The binder covers a patch of the DUF2000 domain-containing protein from Cyanophyceae made up of the C-terminal tail, the neighbouring strands and loops, and part of the N-terminus. This surface offers basic side chains, exposed backbone and several hydrophobic residues.

Target sequence: MYTNNESKFVAVLNPKIETPKLMNALGHIAAGLVAKADNLDEMKFLRYKFKADWSAPTALSFYPFIILKAKNSHQLKTLHQAANEKGILHNVFTDSMLAHSAIDQMEQTKITNPEDLTYFGVVLFGNSEQLATLTRKFSLFNV

Starting design, a helical minibinder of 82 residues: SPVLDELERTNAEAERTYREHREDGSEESLRALAIAGQRLTDATDAASDAGLLTDEQVEDHNDLQQELVAHAPPYAGEQPEN

The predicted pose of the binder on its target:
Amino acid sequence: MYTNNESKFVAVLNPKIETPKLMNALGHIAAGLVAKADNLDEMKFLRYKFKADWSAPTALSFYPFIILKAKNSHQLKTLHQAANEKGILHNVFTDSMLAHSAIDQMEQTKITNPEDLTYFGVVLFGNSEQLATLTRKFSLFNV
Amino acid sequence: SPVLDELERTNAEAERTYREHREDGSEESLRALAIAGQRLTDATDAASDAGLLTDEQVEDHNDLQQELVAHAPPYAGEQPEN
């Protein structure tokens, strides 16, 4: 039995969105998730040294990063709301964030009713058992 | 039902390949596990879409799917006791 998987990253994606857009969205919200975390030590990032002296180490979390799929945007909105209610660290990508400029993206996100947003994905980090209560309904992302 | 029979087969195969890969850690067993995991996911989706599973049954199969990727590569995020 493995003993070191107390926490995990979980992303839940909208399979109705084109895969390249989902990859872009996932990258943005995963990076943003880490940027807004209160304590990066809880994510247990490890440095992997290369044999080559010319390369800086790369960094990966010790914890798994699991990629799931929802059936639709509504399930992702529900997940977003549940994560907020439980105080779980999370980050989201919605269609309002595809506007022409960052200023437009911020304005569109601010003014659009949640019911009118199309969710591309939600990423979460936290205690594995707590996250499971929110994410057990989603199967693995596949193409 | 052929759909439920397939789900049973893929679930058993996923569990078997998971145990085998945990024992030997080989590239070959990892490929077998990845294939088994994909087949389990497809079979679970098919049975769920056909309305043949309770919510609890869907969740139980999804738990196995998530465990397969959490405890076995594609990357070394976990290390068993010596």

All structures and binding effects here are computed, and however plausible, none has been measured. Each mutant is built on the best design so far, called the template, and compared with it. Swaps always refer to binder residues.

## Mutant 1: D45Y+A70Y

D45, on helix 2, forms a salt bridge with target K69 and a hydrogen bond with target S139. A70, on helix 3, rests against target P64. The sequence containing D45Y+A70Y is predicted to bind more loosely. No reliable pose emerges, so the cost could be the lost charge, the bulk of either ring, or both.

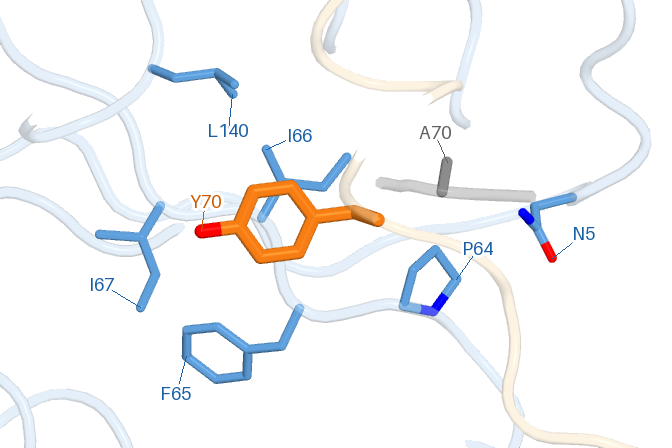
A70Y near target P64, I66 and L140, with the old side chain gray, the new one orange and target residues blue. In every panel, a dashed line is a polar contact in that particular model; the text goes by what most predictions agree on, which may be fewer bonds.

## Mutant 2: D45L+H71L

Leucines replace D45, the partner of target K69 and S139, and H71 of helix 3, which touches target Y2 and shares a backbone hydrogen bond with it. The short version for D45L+H71L: predicted binding is worse. The pose is uncertain. Leucine cannot reproduce the polar contacts of aspartate, which may account for part of the loss.

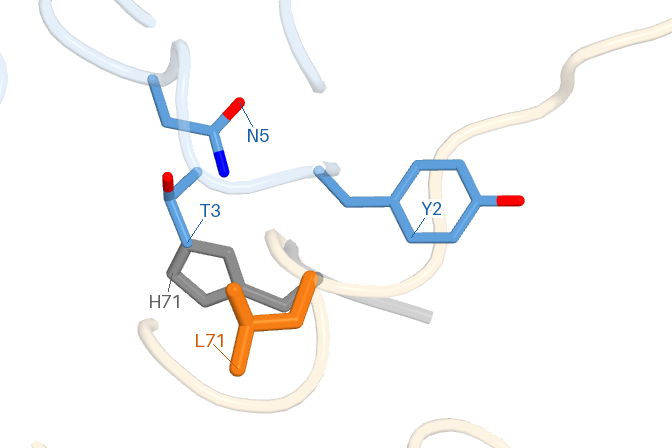
H71L beside target Y2, T3 and N5.

## Mutant 3: Q38D+D45N

Both swaps are on helix 2, where Q38 grazes target N142 and D45 pairs with target K69. Computed outcome for Q38D+D45N: binder likely looser than the template. The new contacts cannot be assigned. Asparagine keeps the size of aspartate, so the result hints that charge matters at 45, although Q38D could also be responsible.

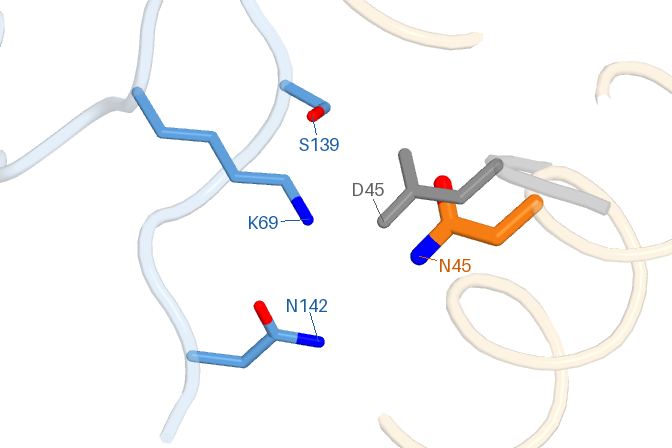
D45N with target K69, S139 and N142.

## Mutant 4: E59Q+E81D

E59, on helix 3, lies against target R136 and forms a salt bridge with it. E81, in the binder's tail, has no lasting contact. The sequence containing E59Q+E81D is expected to bind more loosely. There is no dependable pose, but since E81D conserves charge, neutralizing a partner of the arginine is the likelier cause.

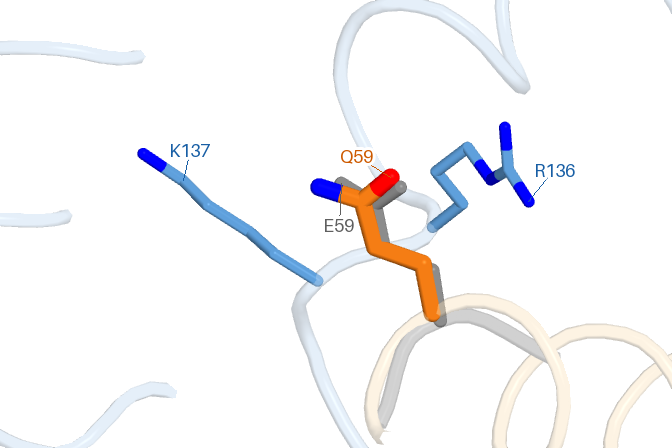
E59Q next to target R136 and K137.

## Mutant 5: D63W+H71L

D63 is another helix 3 acid paired with target R136, while H71 contacts target Y2. The short version for D63W+H71L: far worse predicted binding. The binder cannot be placed with confidence. Mutant 2 also carries H71L and loses less, which points toward D63W, where a large neutral ring replaces a small acid.

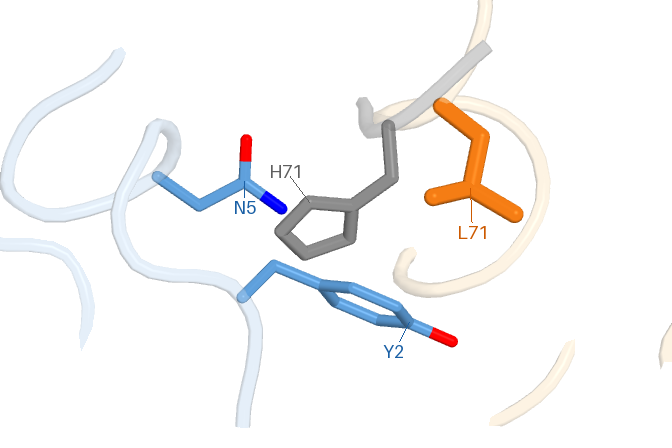
H71L with target Y2 and N5.

## Mutant 6: H71I+Y75V

H71 sits against target Y2, and Y75, in the loop after helix 3, against target P64. Modelled outcome for H71I+Y75V: binder likely looser than the template. No clear pose results. Aromatic rings pack well on proline, and valine may be too short to do the same job.

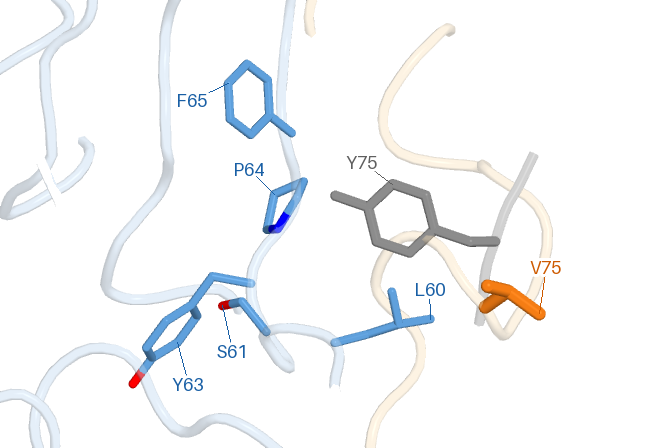
Y75V near target Y63, P64 and F65.

## Mutant 7: H71I+P80W

H71 and the tail residue P80 both lean on target Y2. The sequence containing H71I+P80W is predicted to bind about as tightly as the template, which remains the starting design.

I71 only brushes target Y2, and W80 finds no steady partner. The pose shifts: binder Q66 gains a hydrogen bond to target T135, while D42 loses its bond to target N142 and D45 its links to target K69 and S139. The packing on target Y2 thus looks dispensable, which casts suspicion on Y75V in mutant 6. Even the D45 contacts can apparently be spared in this pose.

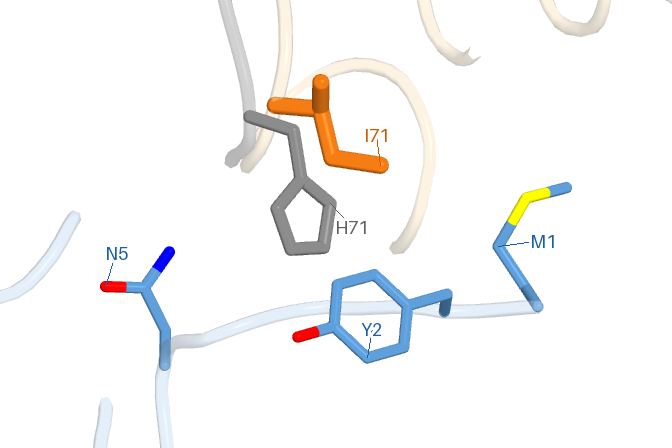
H71I beside target M1, Y2 and N5.

## Mutant 8: Y18E+A70D

Y18, on helix 1, has no stable target contact, and A70 touches target P64. The short version for Y18E+A70D: worse binding is predicted. The pose is unresolved. A short charged side chain may sit poorly against proline, or losing the tyrosine may disturb the binder's own packing.

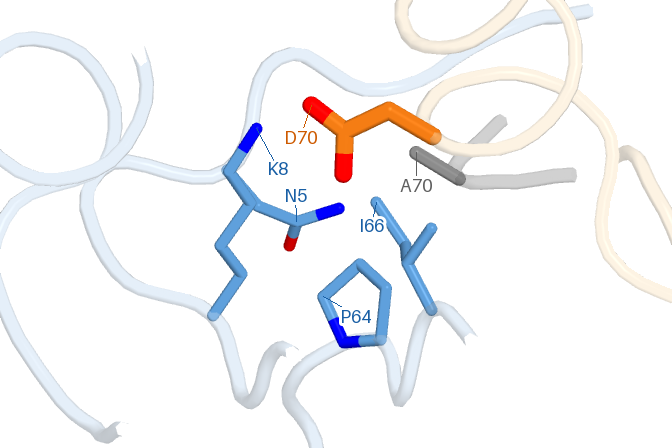
A70D among target N5, K8, P64 and I66.

## Mutant 9: D60Q+Q66Y

On helix 3, D60 forms a salt bridge with target R136. Q66 lies against target L68 and hydrogen bonds to the backbone of target T135 and F138. Computed outcome for D60Q+Q66Y: binder likely far looser than the template. No trustworthy pose is available. Tyrosine cannot copy the bonding geometry of the glutamine amide, and the lost charge at 60 may add to the cost.

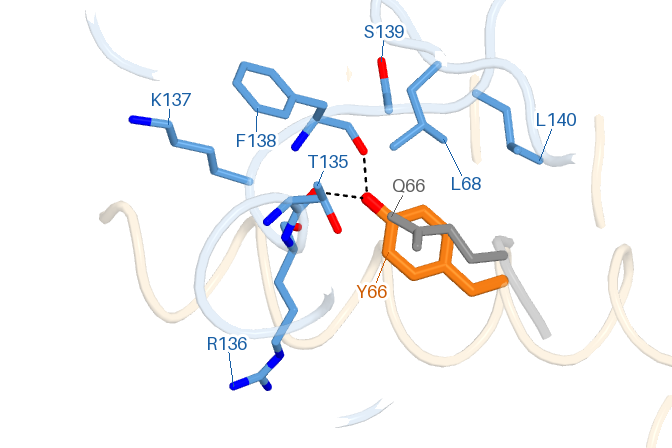
Q66Y with target L68, T135 and F138.

## Mutant 10: D63N+Q66F

D63 pairs with target R136, and Q66, a helical turn away, holds the backbone of the target's tail. The sequence containing D63N+Q66F is predicted to bind far more loosely. Its placement is uncertain. Phenylalanine might suit target L68, but its side chain makes no such hydrogen bonds, so the mutant probably gives up both a backbone anchor and a salt bridge.

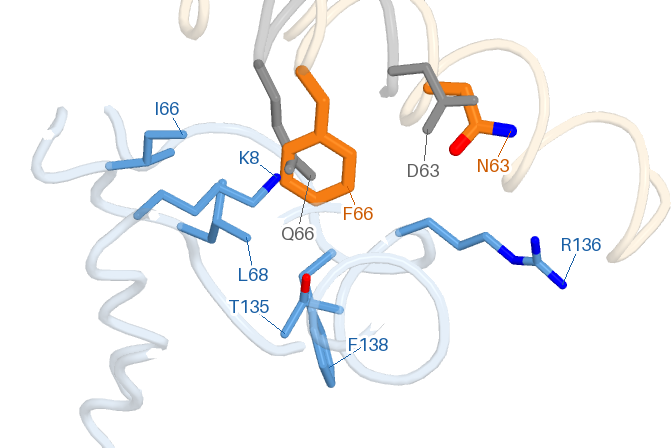
Q66F and D63N near target L68, T135, R136 and F138.

## Mutant 11: N62F+Y75F

N62, on helix 3, hydrogen bonds to the backbone of target R136, K137 and F138 and nestles against target F138 and S139. Y75 touches target P64. The short version for N62F+Y75F: much worse modelled binding. No pose is convincing. Y75F keeps its ring, so the likelier cause is replacing a small, closely bonded amide with a bulky nonpolar group.

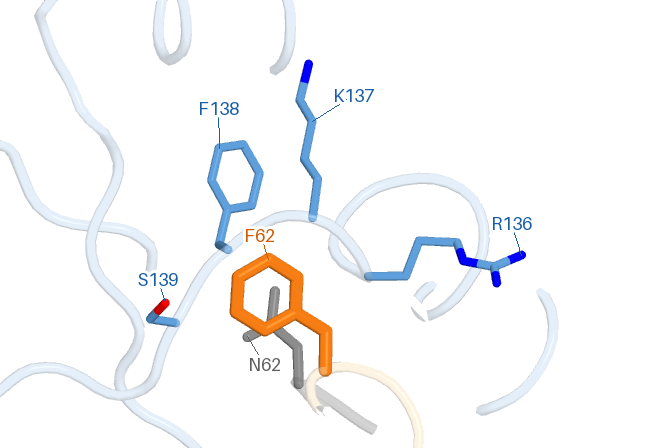
N62F against target R136, K137, F138 and S139.

## Mutant 12: Q66W+G77F

Q66 bonds to the target backbone, while the loop residue G77 just reaches target F62. Predicted outcome for Q66W+G77F: binder likely far looser than the template. The contacts are again undetermined. All three mutants with an aromatic at 66 fall steeply, suggesting a need for the slender polar glutamine, though each carries a second swap.

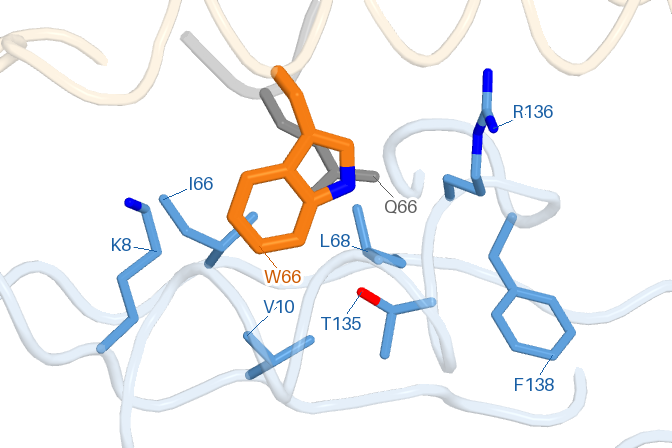
Q66W near target I66, L68, T135 and F138.

## Mutant 13: D60N+E78P

D60 pairs with target R136, and E78, in the binder's tail, skims target F62. The sequence containing D60N+E78P is expected to bind more loosely. It yields no reliable pose. The result fits the other losses of an acid near that arginine, although proline could also restrict the tail unfavorably.

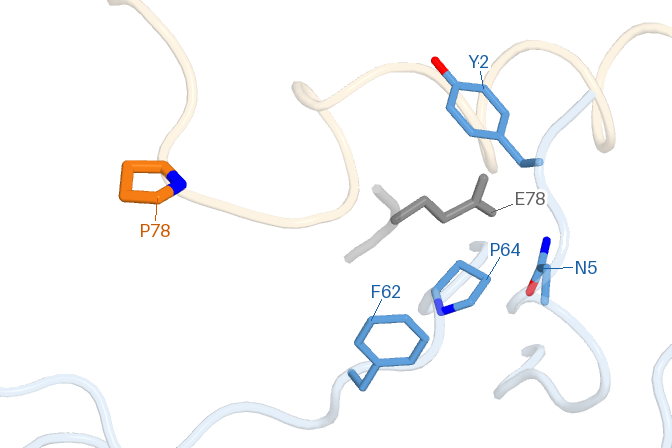
E78P, laid onto the earlier design's pose, with target Y2, N5, F62 and P64.

## Mutant 14: E8R+L30Q

Neither E8, on helix 1, nor L30, on helix 2, keeps a contact with the target. The short version for E8R+L30Q: better predicted binding, and this mutant becomes the template. R8 and Q30 have no steady target partners either, so contacts do not explain the gain. An effect on the binder's own fold or surface charge is possible.

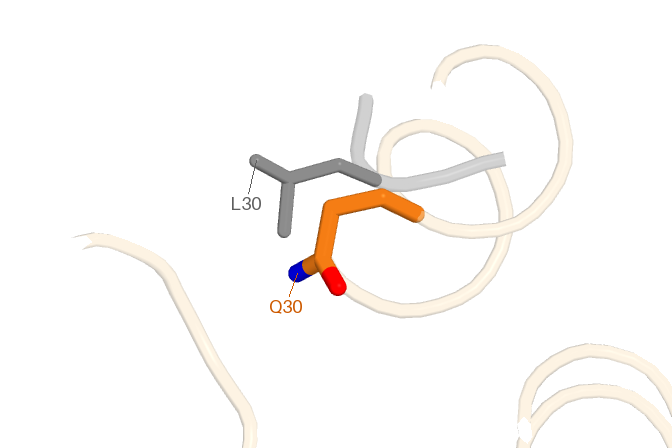
L30Q, with no target residue close enough to be drawn.

## Mutant 15: R22L+T41L

The loop residue R22 touches target Y2 and shares a backbone hydrogen bond with it. T41, on helix 2, sits against target L140. Computed outcome for R22L+T41L: binder likely far looser than the template. With no dependable pose, the cause stays open. Leucine may crowd the space at 41 despite having a hydrophobic neighbour, or the loop may rely on its arginine.

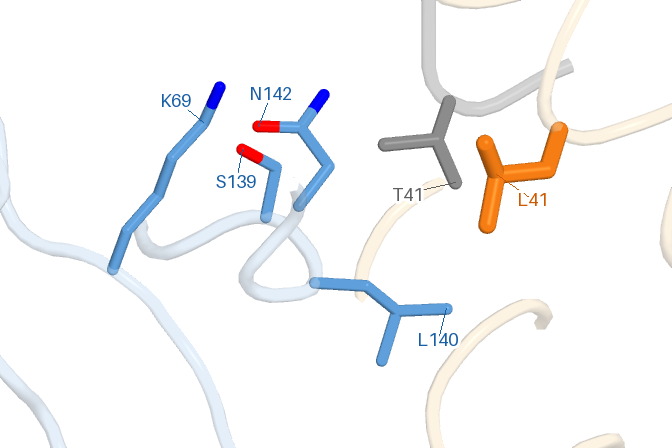
T41L with target K69, S139, L140 and N142.

## Mutant 16: E13A+Q38Y

E13, on helix 1, has no regular target partner, and Q38 makes only glancing contact with target N142. The sequence containing E13A+Q38Y is predicted to bind more tightly, and both swaps enter the template.

Y38 now packs against target L140, the pose shifts, and binder D45 gains a hydrogen bond to target N142. The ring plausibly covers hydrophobic surface that glutamine leaves open. Alanine favors helices, so E13A may contribute as well.

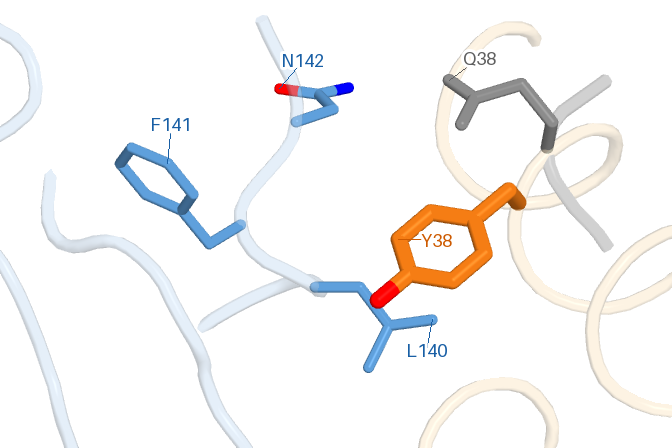
Q38Y beside target L140, F141 and N142.

## Mutant 17: H21R+P73G

H21, on helix 1, and P73, in the loop after helix 3, both lack steady target contacts. The short version for H21R+P73G: binding is predicted to improve, and the pair is carried forward.

Neither new residue engages the target. Elsewhere, binder Y38 and Q79 gain packing with target N142, while D45 loses its bond to that residue and Q79 leaves target F62. Glycine may let the binder's tail settle differently, but its effect cannot be separated from that of H21R.

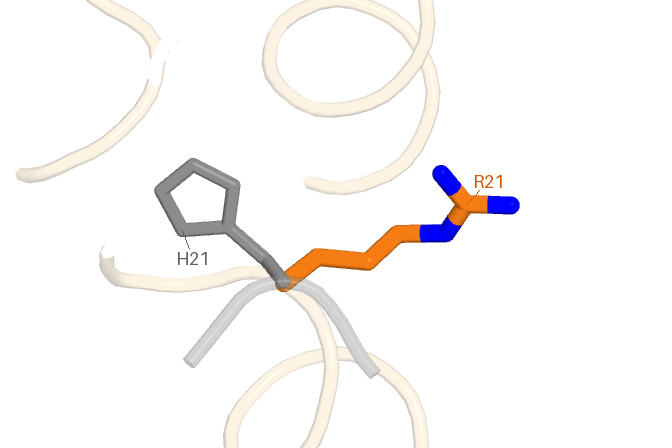
H21R, with no target residue within drawing range.

## Mutant 18: A70L+H71T

In this template A70 touches target P64, and H71 packs and hydrogen bonds with target N4. Modelled outcome for A70L+H71T: binder likely on par with the template, which is kept. L70 reaches target P64 and I66, and binder Q66 also meets that isoleucine, but T71 holds no contact. The added hydrophobic packing may offset what is lost at 71.

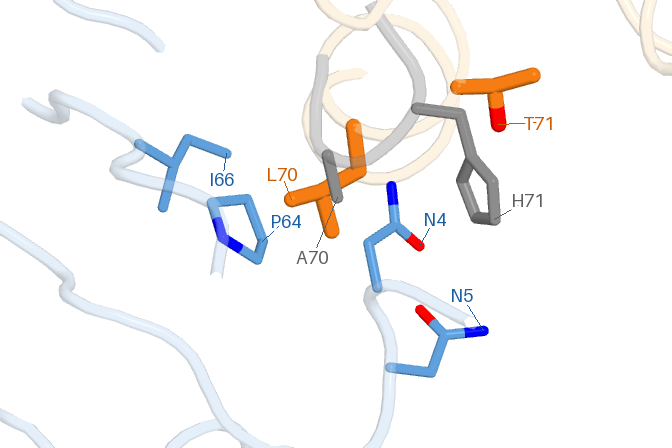
A70L and H71T near target N4, N5, P64 and I66.

## Mutant 19: Y38Q+A70E

Y38, which covers target L140 and N142, returns to glutamine, and A70, beside target P64, becomes an acid. The sequence containing Y38Q+A70E is predicted to bind far more loosely.

E70 forms a salt bridge with target K8 and touches target I66. Q38 only grazes target L140, F141 and N142, and binder Q79 loses its contact with the last of these. The new salt bridge apparently cannot make up for the missing ring, the cost of placing a charge by a nonpolar patch, or both.

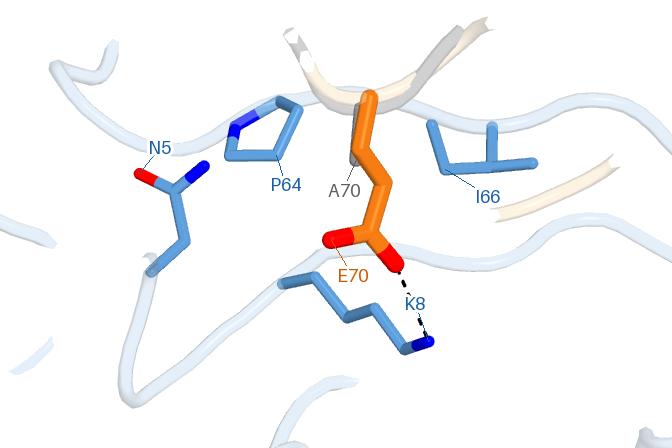
A70E with target N5, K8, P64 and I66.

## What the predictions favor

The best design is mutant 17, which carries E8R+E13A+H21R+L30Q+Q38Y+P73G. It is predicted to bind far better than the start, and its interface is modelled with confidence.

Final sequence: SPVLDELRRTNAAAERTYRERREDGSEESQRALAIAGYRLTDATDAASDAGLLTDEQVEDHNDLQQELVAHAGPYAGEQPEN

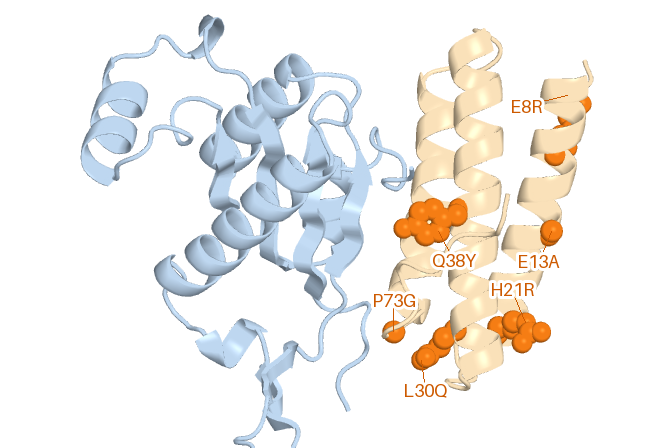
The final complex, with the target pale blue, the binder pale orange and the side chains that differ from the start as orange spheres.

Of the six new residues only Y38 steadily touches the target, so positions outside the interface deserve attention too. Every mutant carries two swaps, which makes the preferences at single positions inferences.

The predictions favor a binder that grips the target's C-terminal tail. On helix 3, the amides N62, Q65 and Q66 hydrogen bond to its backbone, and the acids E59, D60 and D63 surround target R136. On helix 2, an acid at 45 meets target K69 and S139, and D42 bonds to target N142. Target L140 is covered by an aromatic ring at 38 together with the compact T41 and V69. The roles of binder D42, Q65 and V69 rest on modelled contacts alone.

There is some freedom at the edge, where leucine at 70 and changes at 71 can be tolerated. The predictions argue against aromatics at 62 or 66, against removing the acids at 45, 59, 60 or 63, and, less certainly, against leucine at 41, an acid at 70 or loss of the ring at 75.